# Replacements in an antibody Fv against a DUF7683 domain-containing protein

The target is a DUF7683 domain-containing protein from the Rhizobium/Agrobacterium group.

Target sequence: MQKVERYIASFEKTGSRLLIKKVRIPGDDLEYLKTIFAVKDDDPCMYDYYDLTEDLAEKLIERYGFEFSFSEFDYALGAEAV

Starting Fv, numbered sequentially along each chain: VH: QVQLVQSGAEVKKPGSSVKVSCKASGGTFEVQRISWVRQAPGQGLEWMGWIIPVDGKTNYAQKFQGRVIITADESSNTAYMELNSLKSEDTAVYYCAKNPDYYSLPGSGGIWNILAIWGQGTMVTVSS VL: DIVLTQTPLSLPVSLGDQASISCRSSQSSDDGDDNNYVHWYLQKPGQSPKLLIYKISNRFSGVPDRFSGSGSGTDFTLKISRVEAEDLGVYFCSQKGKGYPLTFGAGTKLELK

Structure prediction before any mutation:
Amino acid sequence: MQKVERYIASFEKTGSRLLIKKVRIPGDDLEYLKTIFAVKDDDPCMYDYYDLTEDLAEKLIERYGFEFSFSEFDYALGAEAV
Amino acid sequence: QVQLVQSGAEVKKPGSSVKVSCKASGGTFEVQRISWVRQAPGQGLEWMGWIIPVDGKTNYAQKFQGRVIITADESSNTAYMELNSLKSEDTAVYYCAKNPDYYSLPGSGGIWNILAIWGQGTMVTVSS
Amino acid sequence: DIVLTQTPLSLPVSLGDQASISCRSSQSSDDGDDNNYVHWYLQKPGQSPKLLIYKISNRFSGVPDRFSGSGSGTDFTLKISRVEAEDLGVYFCSQKGKGYPLTFGAGTKLELK
């Protein structure tokens, strides 16, 4: 039973930098995410936010089919309880 | 927005234990860490540890390892700090604190050690 | 553990003065890890600490622009361009280093002459 879900959050680049969208990462894919992010030593379950670079985004497009527009938005991997 | 409300002041004898509560209102803890920080009278701030309520994982400062137990009850949105084998040096105000949401501090809201939200503090006095 | 050394420990001022508070870390925070930045807090008498500056130089919501933070490596500074009465209290810096717990400086008391 999954207690935690992960998502890609989108933020406006300018102004208040509001969170505008969350796109859920399907399934329990923590082990894959750990292979592509530099996981913090004190965060083995990746509960913190991790900023998304363009290089990382290419891997997420390949695996999940996500769409990104880095000219308009910043992105981060986040987690939330369900 | 989330507020942290702590239990009331306590007077304890040396050798006993104390358990301080910290309840979130206006929101939930979710996956965020809740830290406990203490302050002896006239002294500075001392981080004691944190808990991640969703899975109960803890991290304790080395000074308190073996004496502190931090727990949480997700259903009541409450975290607890228990300090055992109390000494007069443990007389202090005990705070719970947490980081803000990501969108409350864009680009920094998920960093647990940015302690933006603090409980009101709980005075624990240890005396004979 | 990281040791944060604040100077001065007591800073007497007149209202309207410029104030400068130093925080020196035993470990560099410039390794690119978001967890390793210095943050600043103000604690007024009888109150909980309040976040002022996060990640060296960013003002928290509601913090007046007379507060500014700067620094890199091991040396960090909080400046107040014109001290007002509500600025009196104790200032703490904090930092978490890689592999180390969260640490606070001993505090700098900003008080009237």
């Amino acid at each position: 039973m999954q207690k935690v879900e992960r998502y890609i959050a989108s933020f406006e680049k300018t102004g208040s930098r509001l969170l505008i969208k969350k796109v859920r990462i399907p399934g329990d894919d923590l082990e894959y995410l750990k292979t592509i992010f530099a996981v913090k030593d004190d965060d083995p379950c990746m509960y913190d936010y991790y900023d998304l670079t363009e290089d990382l985004a290419e891997k997420l497009i390949e695996r999940y089919g996500f769409e990104f527009s880095f000219s308009e938005f910043d992105y981060a991997l986040g987690a939330e309880a369900v | 927005q989330v507020q942290l409300v702590q239990s009331g002041a306590e007077v304890k004898k040396p050798g006993s234990s104390v358990k301080v509560s910290c309840k979130a209102s206006g929101g939930t803890f979710e996956v965020q860490r809740i830290s406990w920080v203490r302050q002896a009278p006239g002294q500075g701030l001392e981080w004691m540890g944190w808990i991640i309520p969703v899975d109960g994982k803890t991290n304790y400062a080395q000074k308190f390892q073996g004496r502190v137990i931090i727990t949480a009850d997700e259903s009541s949105n409450t975290a607890y700090m228990e300090l055992n084998s109390l000494k007069s040096e443990d007389t202090a105000v005990y705070y719970c604190a947490k980081n803000p949401d990501y969108y409350s501090l864009p680009g920094s809201g998920g960093i647990w050690n940015i302690l933006a939200i603090w409980g009101q503090g709980t005075m624990v006095t240890v005396s004979s | 553990d990281i040791v944060l050394t604040q100077t001065p420990l007591s800073l007497p001022v007149s209202l309207g003065d410029q104030a400068s508070i130093s925080c020196r870390s035993s470990q560099s925070s410039d390794d690119g890890d978001d967890n390793n930045y210095v943050h600043w807090y103000l604690q007024k008498p009888g109150q909980s600490p309040k976040l002022l500056i996060y990640k060296i130089s960013n003002r928290f919501s509601g913090v007046p622009d007379r507060f500014s933070g700067s620094g890199s490596g091991t040396d960090f500074t909080l400046k107040i361009s014109r001290v007002e009465a509500e600025d009196l209290g104790v200032y703490f810096c904090s930092q978490k280093g890689k592999g180390y717990p969260l640490t606070f400086g001993a505090g700098t008391k900003l008080e009237l002459k």

All structures and binding effects described here are computed, not measured.

## Round 1: heavy I111L

Once the heavy I111L variant is adopted, the binder is predicted to bind the target more tightly. The isoleucine in CDR-H3 has no lasting contact with the target, while leucine just grazes target D48. Over in CDR-H1, heavy E30 gains a hydrogen bond to the backbone of target A81. Moving the side-chain branch away from the backbone may let the loop settle more comfortably, though the local contact explains little. This becomes the best design so far.

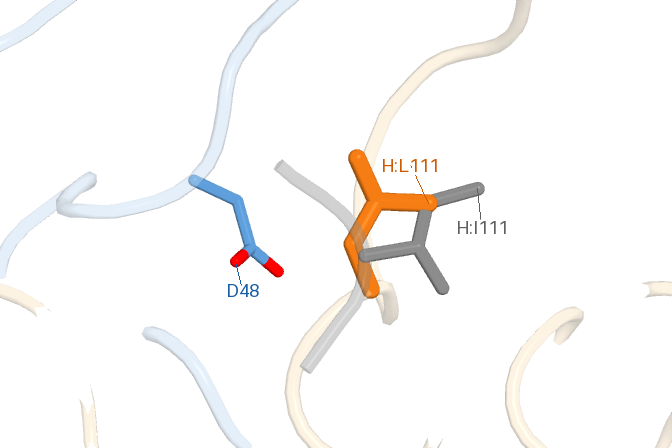
Heavy I111L beside target D48, with the old side chain in gray, the new one in orange and the target in blue. These views use one predicted model apiece and draw its polar contacts as dashes; the text follows the consensus of the predictions, so the two can differ.

## Round 2: heavy W112L

As a result of heavy W112L, predicted affinity holds roughly steady. This CDR-H3 tryptophan hydrogen bonds to target D42, which a leucine side chain cannot do, and the leucine rests against target D48.

Heavy R33 gains a salt bridge to target D42, and the backbone of heavy S108 bonds to target D51. In exchange, heavy E30, Y102 and Y103 lose contacts with target A81, Y49 and L19, respectively. The changes seem to cancel, and the replacement is not kept.

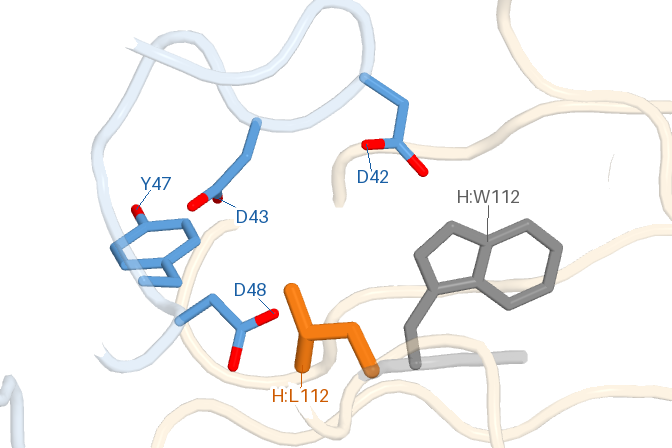
Heavy W112L with target D42, D43, Y47 and D48.

## Round 3: heavy F29Y and I52V

Modelled binding strength for the variant with heavy F29Y and I52V is higher than for the best design so far. In CDR-H1, where phenylalanine has no stable contact, heavy Y29 forms a backbone-to-backbone hydrogen bond with target A81. The new hydroxyl is not part of that bond, so any benefit may come through loop positioning. In CDR-H2, the smaller heavy V52 still lies against target Y47.

Heavy E30 moves from target A81 to Y49. Target D42 gains a salt bridge with heavy R33 but loses hydrogen bonds with that residue and heavy W112. Neither replacement can take sole credit, and both are carried forward.

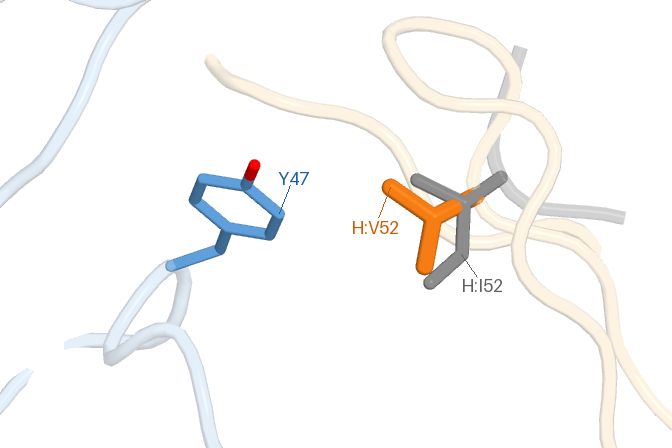
Heavy I52V beside target Y47.

## Round 4: heavy S104E and G107Y

If heavy S104E and G107Y are made in CDR-H3, binding is expected to be poorer. The glutamate loses serine's faint contact with target R17. The tyrosine, replacing a glycine with no steady partner, lies across target F11, Y49, D51 and A76 and hydrogen bonds to target R17 and D51.

However, heavy G109 and N113 lose their hydrogen bonds to target D51 and D42, and heavy L111 leaves target Y49. A well-connected new residue does not guarantee a net gain, and the pair is dropped.

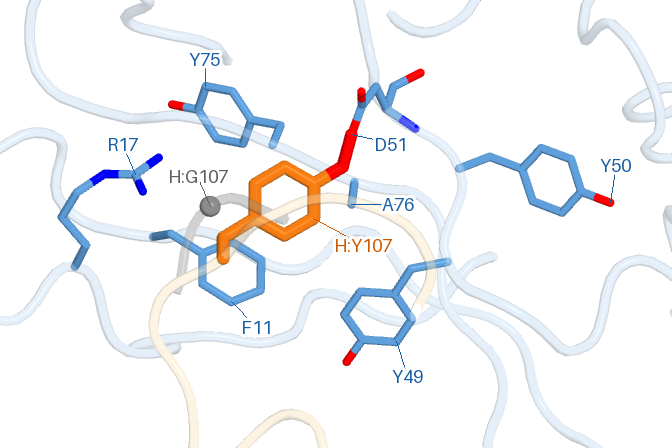
Heavy G107Y with target F11, R17, Y49, Y50, D51, Y75 and A76.

## Round 5: heavy V54S and S108I

Once heavy V54S and S108I are in place, the binder is predicted to bind far more loosely. Heavy V54 in CDR-H2 nestles against target K3, V4 and Y47, whereas serine meets only target Q2. Heavy V31 also comes away from target V4, and heavy D55 stops leaning on target Y47.

In CDR-H3, heavy I108 trades serine's light touch on target D51 for nonpolar contact with target F11 and A76. Plausibly this cannot repay the disruption around target V4 and Y47. Neither replacement is kept.

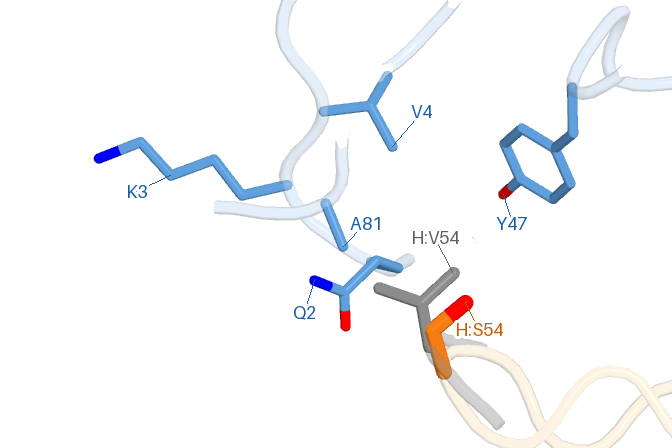
Heavy V54S with target Q2, K3, V4, Y47 and A81.

## Round 6: heavy S104E

As a result of heavy S104E alone, computed affinity decreases. The slight contact with target R17 disappears again, although heavy P106 now reaches target F11. These small changes hardly explain the loss, but another negative charge may be unwelcome against such an acidic target. The glutamate could therefore account for the setback in round 4, and serine stays.

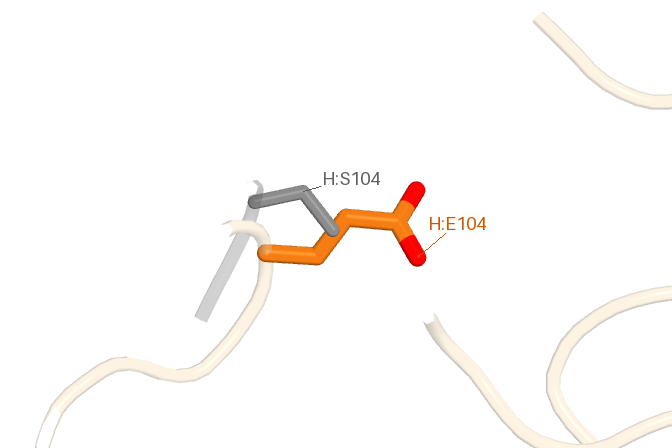
Heavy S104E, with no target residue near enough to draw.

## Round 7: heavy G107Y and W112L

With heavy G107Y and W112L together, predicted binding strength is higher than for the best design so far. Heavy Y107 again covers target F11, Y49, D51 and A76, hydrogen bonds to target D51, and bonds through its backbone to target R17. An aromatic ring with a polar tip suits this mix of nonpolar surface and carboxylate. Heavy L112 gives up tryptophan's contact with target Y47 but stays against target D43 and D48, keeping its backbone bond to the latter.

Heavy R33 and Y102 gain hydrogen bonds to target D42 and D48, and heavy K57 reaches target C45, while heavy E30 and V54 release target Y49 and Y47. Since heavy W112L is neutral in round 2, the tyrosine is the likelier contributor, though it is not tested alone. Both are carried forward.

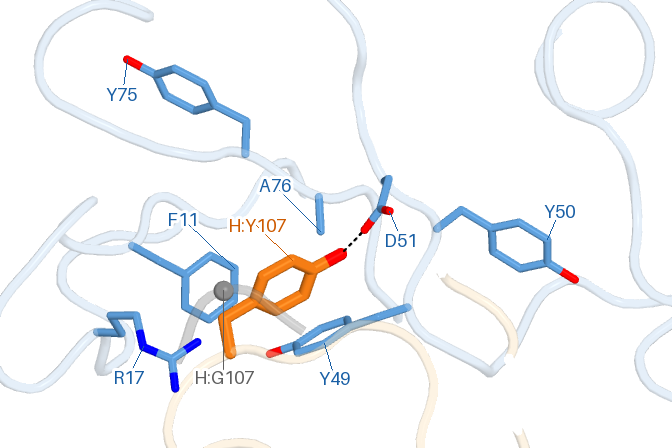
Heavy G107Y among target F11, R17, Y49, Y50, D51, Y75 and A76.

## Round 8: heavy R33K and light K96P

If heavy R33K and light K96P are made, binding is predicted to be far poorer. Heavy R33 in CDR-H1 holds target D42 by a salt bridge and a hydrogen bond to its backbone. Light K96 in CDR-L3 pairs with target D41 and lies along target D42.

The variant cannot be placed reliably on the target, so its contacts are unknown. Lysine offers fewer hydrogen-bonding options than arginine, and proline removes a charge while constraining the backbone. Either could hurt at this acidic loop, and both are discarded.

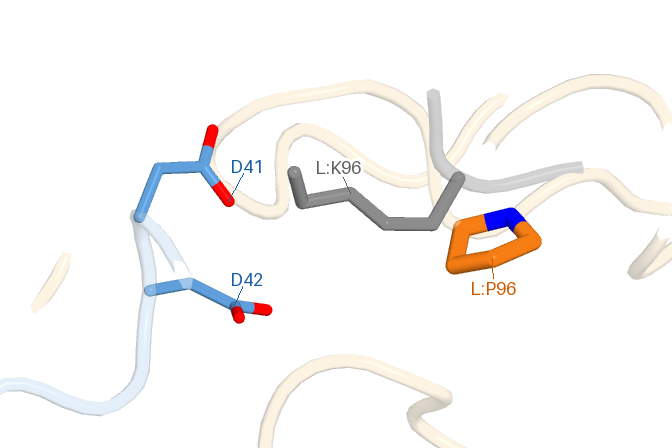
Light K96P with target D41 and D42, the variant overlaid on the earlier design's pose.

## Round 9: heavy R33K and P106Y

Once heavy R33K and P106Y are introduced, the modelled binder holds the target much more loosely. Lysine keeps the salt bridge to target D42 but loses the bond to its backbone. In CDR-H3, tyrosine rests on target R17 as proline does.

The binder shifts on the target, and heavy Y102 loses its hydrogen bond to target D48. Heavy Y107 loses its backbone pairing with target R17 and its bond to target D51. Arginine's geometry, proline's rigidity or both may support this network. The pair is rejected.

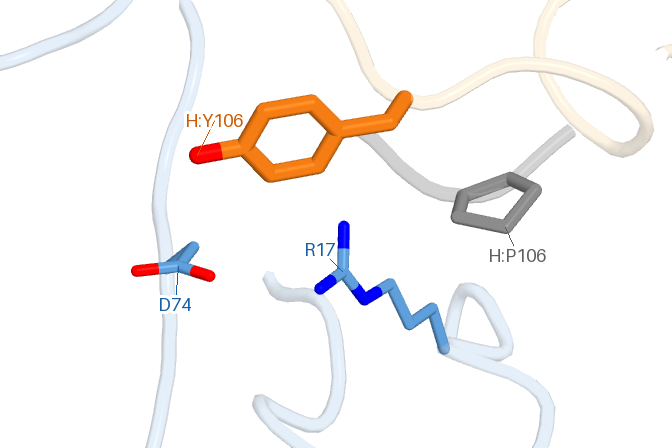
Heavy P106Y with target R17 and D74, the old binder overlaid on the new pose.

## Round 10: heavy R33I and V54A

As a result of heavy R33I and V54A, predicted affinity falls sharply. Isoleucine has neither charge nor side-chain donors, and both links to target D42 vanish. Alanine only skims target M1, Q2 and V4, where valine sits firmly on target K3 and V4. Heavy E74 in the framework picks up target Q2, apparently with little compensation. The damage cannot be divided between the replacements, and neither is kept.

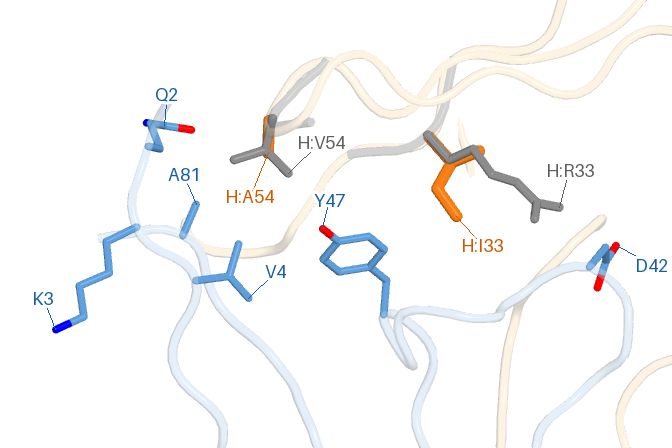
Heavy V54A and R33I with target Q2, K3, V4, D42, Y47 and A81.

## Round 11: heavy Y107I

Computed binding strength for the heavy Y107I variant is lower than for the best design so far. Isoleucine still touches target F11 and D51, but misses target Y49 and A76 and makes none of the hydrogen bonds to target R17 or D51. Hydrophobic bulk alone seems insufficient here, so tyrosine stays.

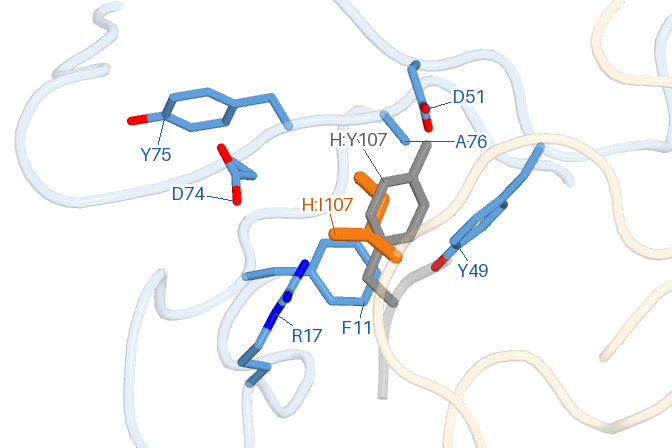
Heavy Y107I with target F11, R17, Y49, D51, D74, Y75 and A76.

## Round 12: heavy V31T and Y103E

If heavy V31T and Y103E are made, binding is expected to be comparable. In CDR-H1, threonine mimics valine's shape and retains target V4, Y47, E80 and A81, though not A79. In CDR-H3, glutamate stays against target L19 and replaces tyrosine's hydrogen bond to target K22 with a salt bridge, perhaps offset by repulsion from target E80.

Heavy V54 regains target Y47, while heavy Y29 and L112 lose their backbone bonds to target A81 and D48. The best design so far is unchanged.

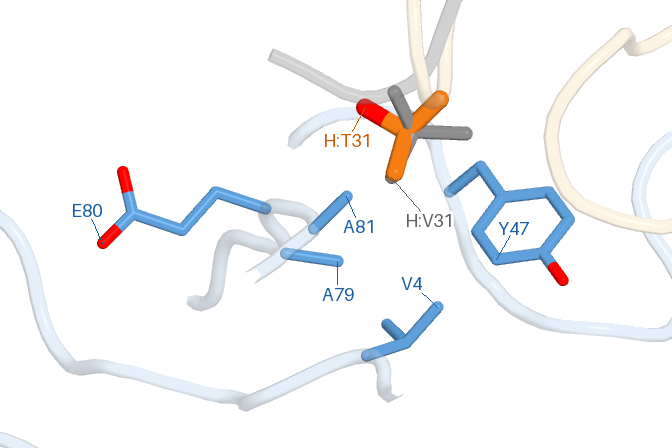
Heavy V31T with target V4, Y47, A79, E80 and A81.

## Round 13: heavy Y29R and G109R

Once heavy Y29R and G109R are in place, the binder is predicted to bind more loosely. Heavy R29 preserves the backbone bond to target A81. In CDR-H3, heavy R109 forms a salt bridge with target D51, where glycine only brushes target Y49 and D51. Heavy V31 loses contact with target A81.

The contacts do not readily explain the decline. Lost glycine flexibility or the cost of stripping water from a charge might outweigh the new bridge. The pair is dropped.

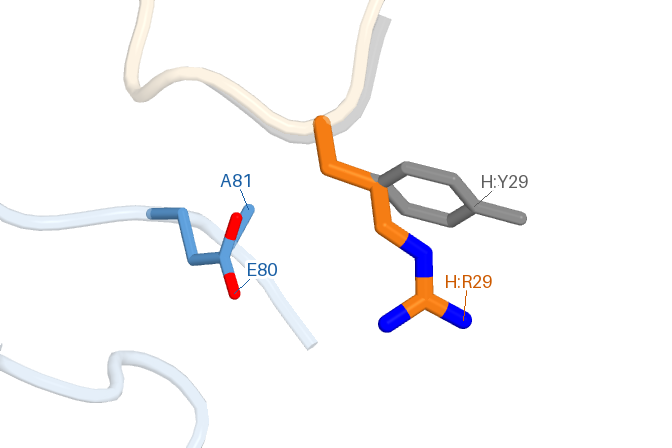
Heavy Y29R with target E80 and A81.

## Round 14: heavy V54T

As a result of heavy V54T, modelled affinity stays about the same. Valine's firm contact with target K3 and V4 becomes a light touch on these residues and target A81. Threonine's similar branched shape may be enough to preserve the local fit, but valine is retained.

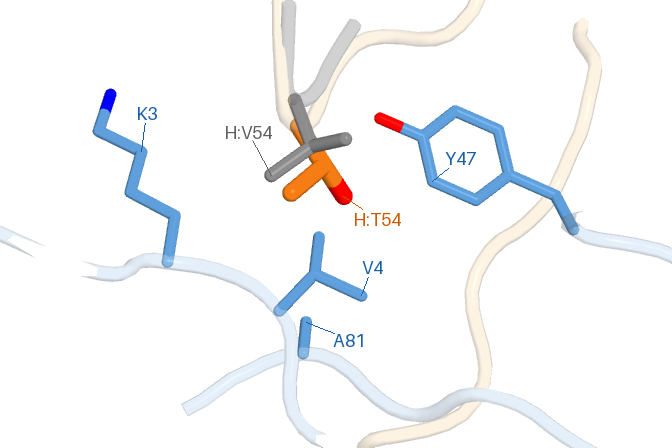
Heavy V54T with target K3, V4, Y47 and A81.

## Round 15: heavy Y29R

Predicted binding strength for heavy Y29R alone seems level with the best design so far. Arginine keeps the backbone pairing with target A81, adds a hydrogen bond to that backbone and forms a salt bridge with target E80. Heavy V31 again loses target A81. This result points to heavy G109R as the likely liability in round 13. Tyrosine stays.

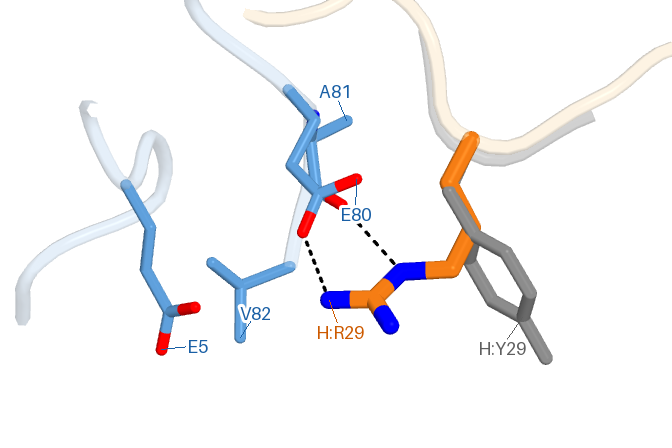
Heavy Y29R with target E5, E80, A81 and V82.

## Round 16: heavy V54T and Y102F

If heavy V54T and Y102F are made, binding is predicted to be similar. Threonine sits loosely by target M1, Q2, V4 and A81, and heavy D55 and E74 gain contacts with target M1 and Q2. In CDR-H3, phenylalanine loses tyrosine's hydrogen bond to target D48 but rests against target D48 and Y49. The hydroxyl looks dispensable in this combination, which is not adopted.

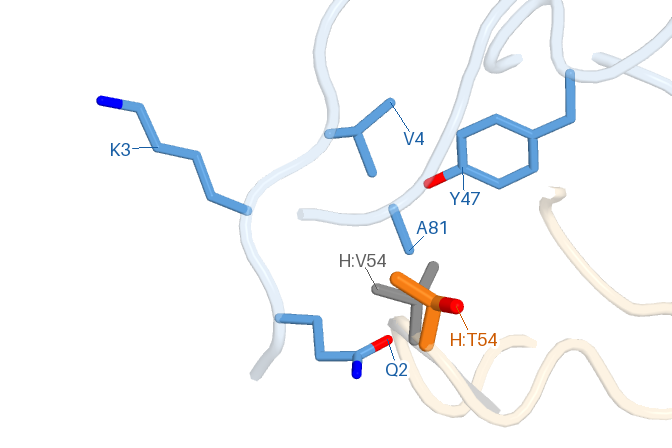
Heavy V54T with target Q2, K3, V4, Y47 and A81.

## Round 17: heavy L111P and L112A

Once heavy L111P and L112A are introduced, the binder is expected to bind far more loosely. Both leucines hydrogen bond to target D48 through their backbones, and both bonds are lost. Proline meets target Y49 but has no backbone NH to donate, while alanine leaves target D43 and scarcely reaches target D48.

Heavy Y107 slides from target Y49 and A76 toward D74. New links from heavy R33 to target D43 and from heavy G110 to target D51 apparently cannot offset the rearrangement. Both leucines stay.

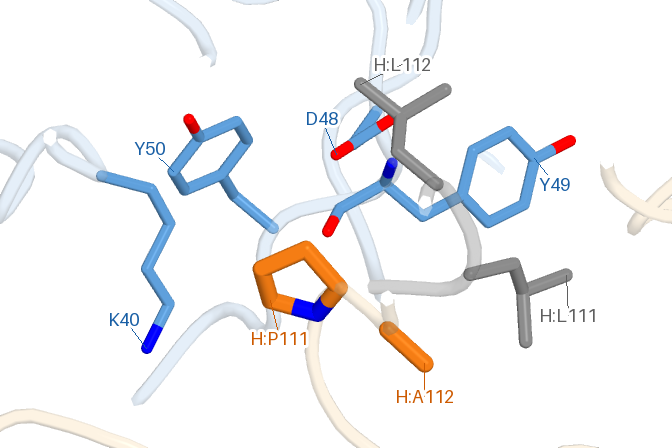
Heavy L111P and L112A with target K40, D48, Y49 and Y50, the old binder overlaid on the new pose.

## Round 18: heavy Y29E and V54M

As a result of heavy Y29E and V54M, computed affinity drops steeply. Heavy E29 loses the backbone bond to target A81, possibly because target E80 repels it. The longer methionine lies on target Y47 and A81 instead of K3 and V4, and may crowd heavy V31, which loses target V4, A79 and A81. Either replacement could be responsible, and neither is kept.

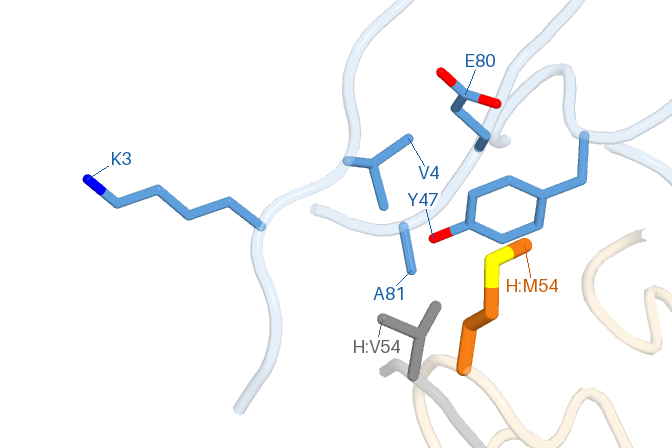
Heavy V54M with target K3, V4, Y47, E80 and A81.

## The resulting design and what the target favors

The best design overall comes from round 7 and carries heavy F29Y, I52V, G107Y, I111L and W112L. It is predicted to bind far better than the starting Fv, and its interface is modelled with confidence.

Final Fv: VH: QVQLVQSGAEVKKPGSSVKVSCKASGGTYEVQRISWVRQAPGQGLEWMGWIVPVDGKTNYAQKFQGRVIITADESSNTAYMELNSLKSEDTAVYYCAKNPDYYSLPYSGGLLNILAIWGQGTMVTVSS VL: DIVLTQTPLSLPVSLGDQASISCRSSQSSDDGDDNNYVHWYLQKPGQSPKLLIYKISNRFSGVPDRFSGSGSGTDFTLKISRVEAEDLGVYFCSQKGKGYPLTFGAGTKLELK

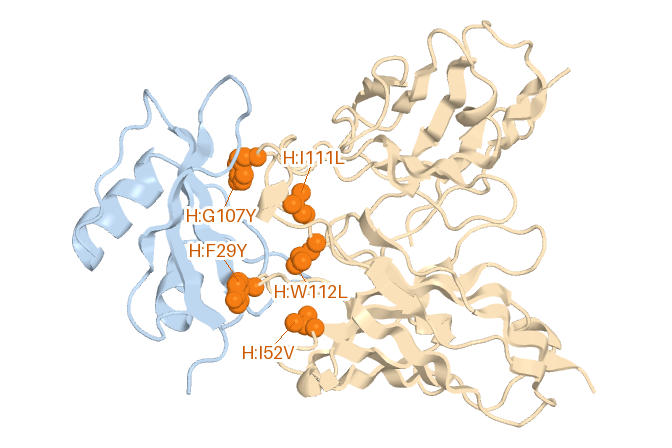
The whole final complex, with the target in pale blue, the binder in pale orange and side chains that differ from the start as orange spheres.

In CDR-H3, the predictions favor tyrosine over isoleucine at heavy 107, where it spans target F11, Y49 and A76 and hydrogen bonds to target R17 and D51. Leucines at heavy 111 and 112 suit a loop that presents its backbone to target D48. At heavy 102, either tyrosine or phenylalanine appears to serve against target Y49.

Opposite target D41 and D42, the favored designs keep the positive charges of light K96 and heavy R33. Every variant lacking that arginine fares far worse, although each also carries a second replacement. Around target V4 and Y47, the predictions favor compact branched side chains at heavy 31, 52 and 54, with threonine tolerated at 31 and 54. Tyrosine or arginine at heavy 29 supports the backbone bond to target A81.

The predictions argue against glutamate at heavy 104 and probably arginine at heavy 109. With less certainty, because they appear only in pairs, they also disfavor glutamate at heavy 29, serine, alanine or methionine at heavy 54, tyrosine at heavy 106, isoleucine at heavy 108, and proline and alanine at heavy 111 and 112. Preserving the fit and backbone bonds of the loops appears to matter more here than adding another salt bridge.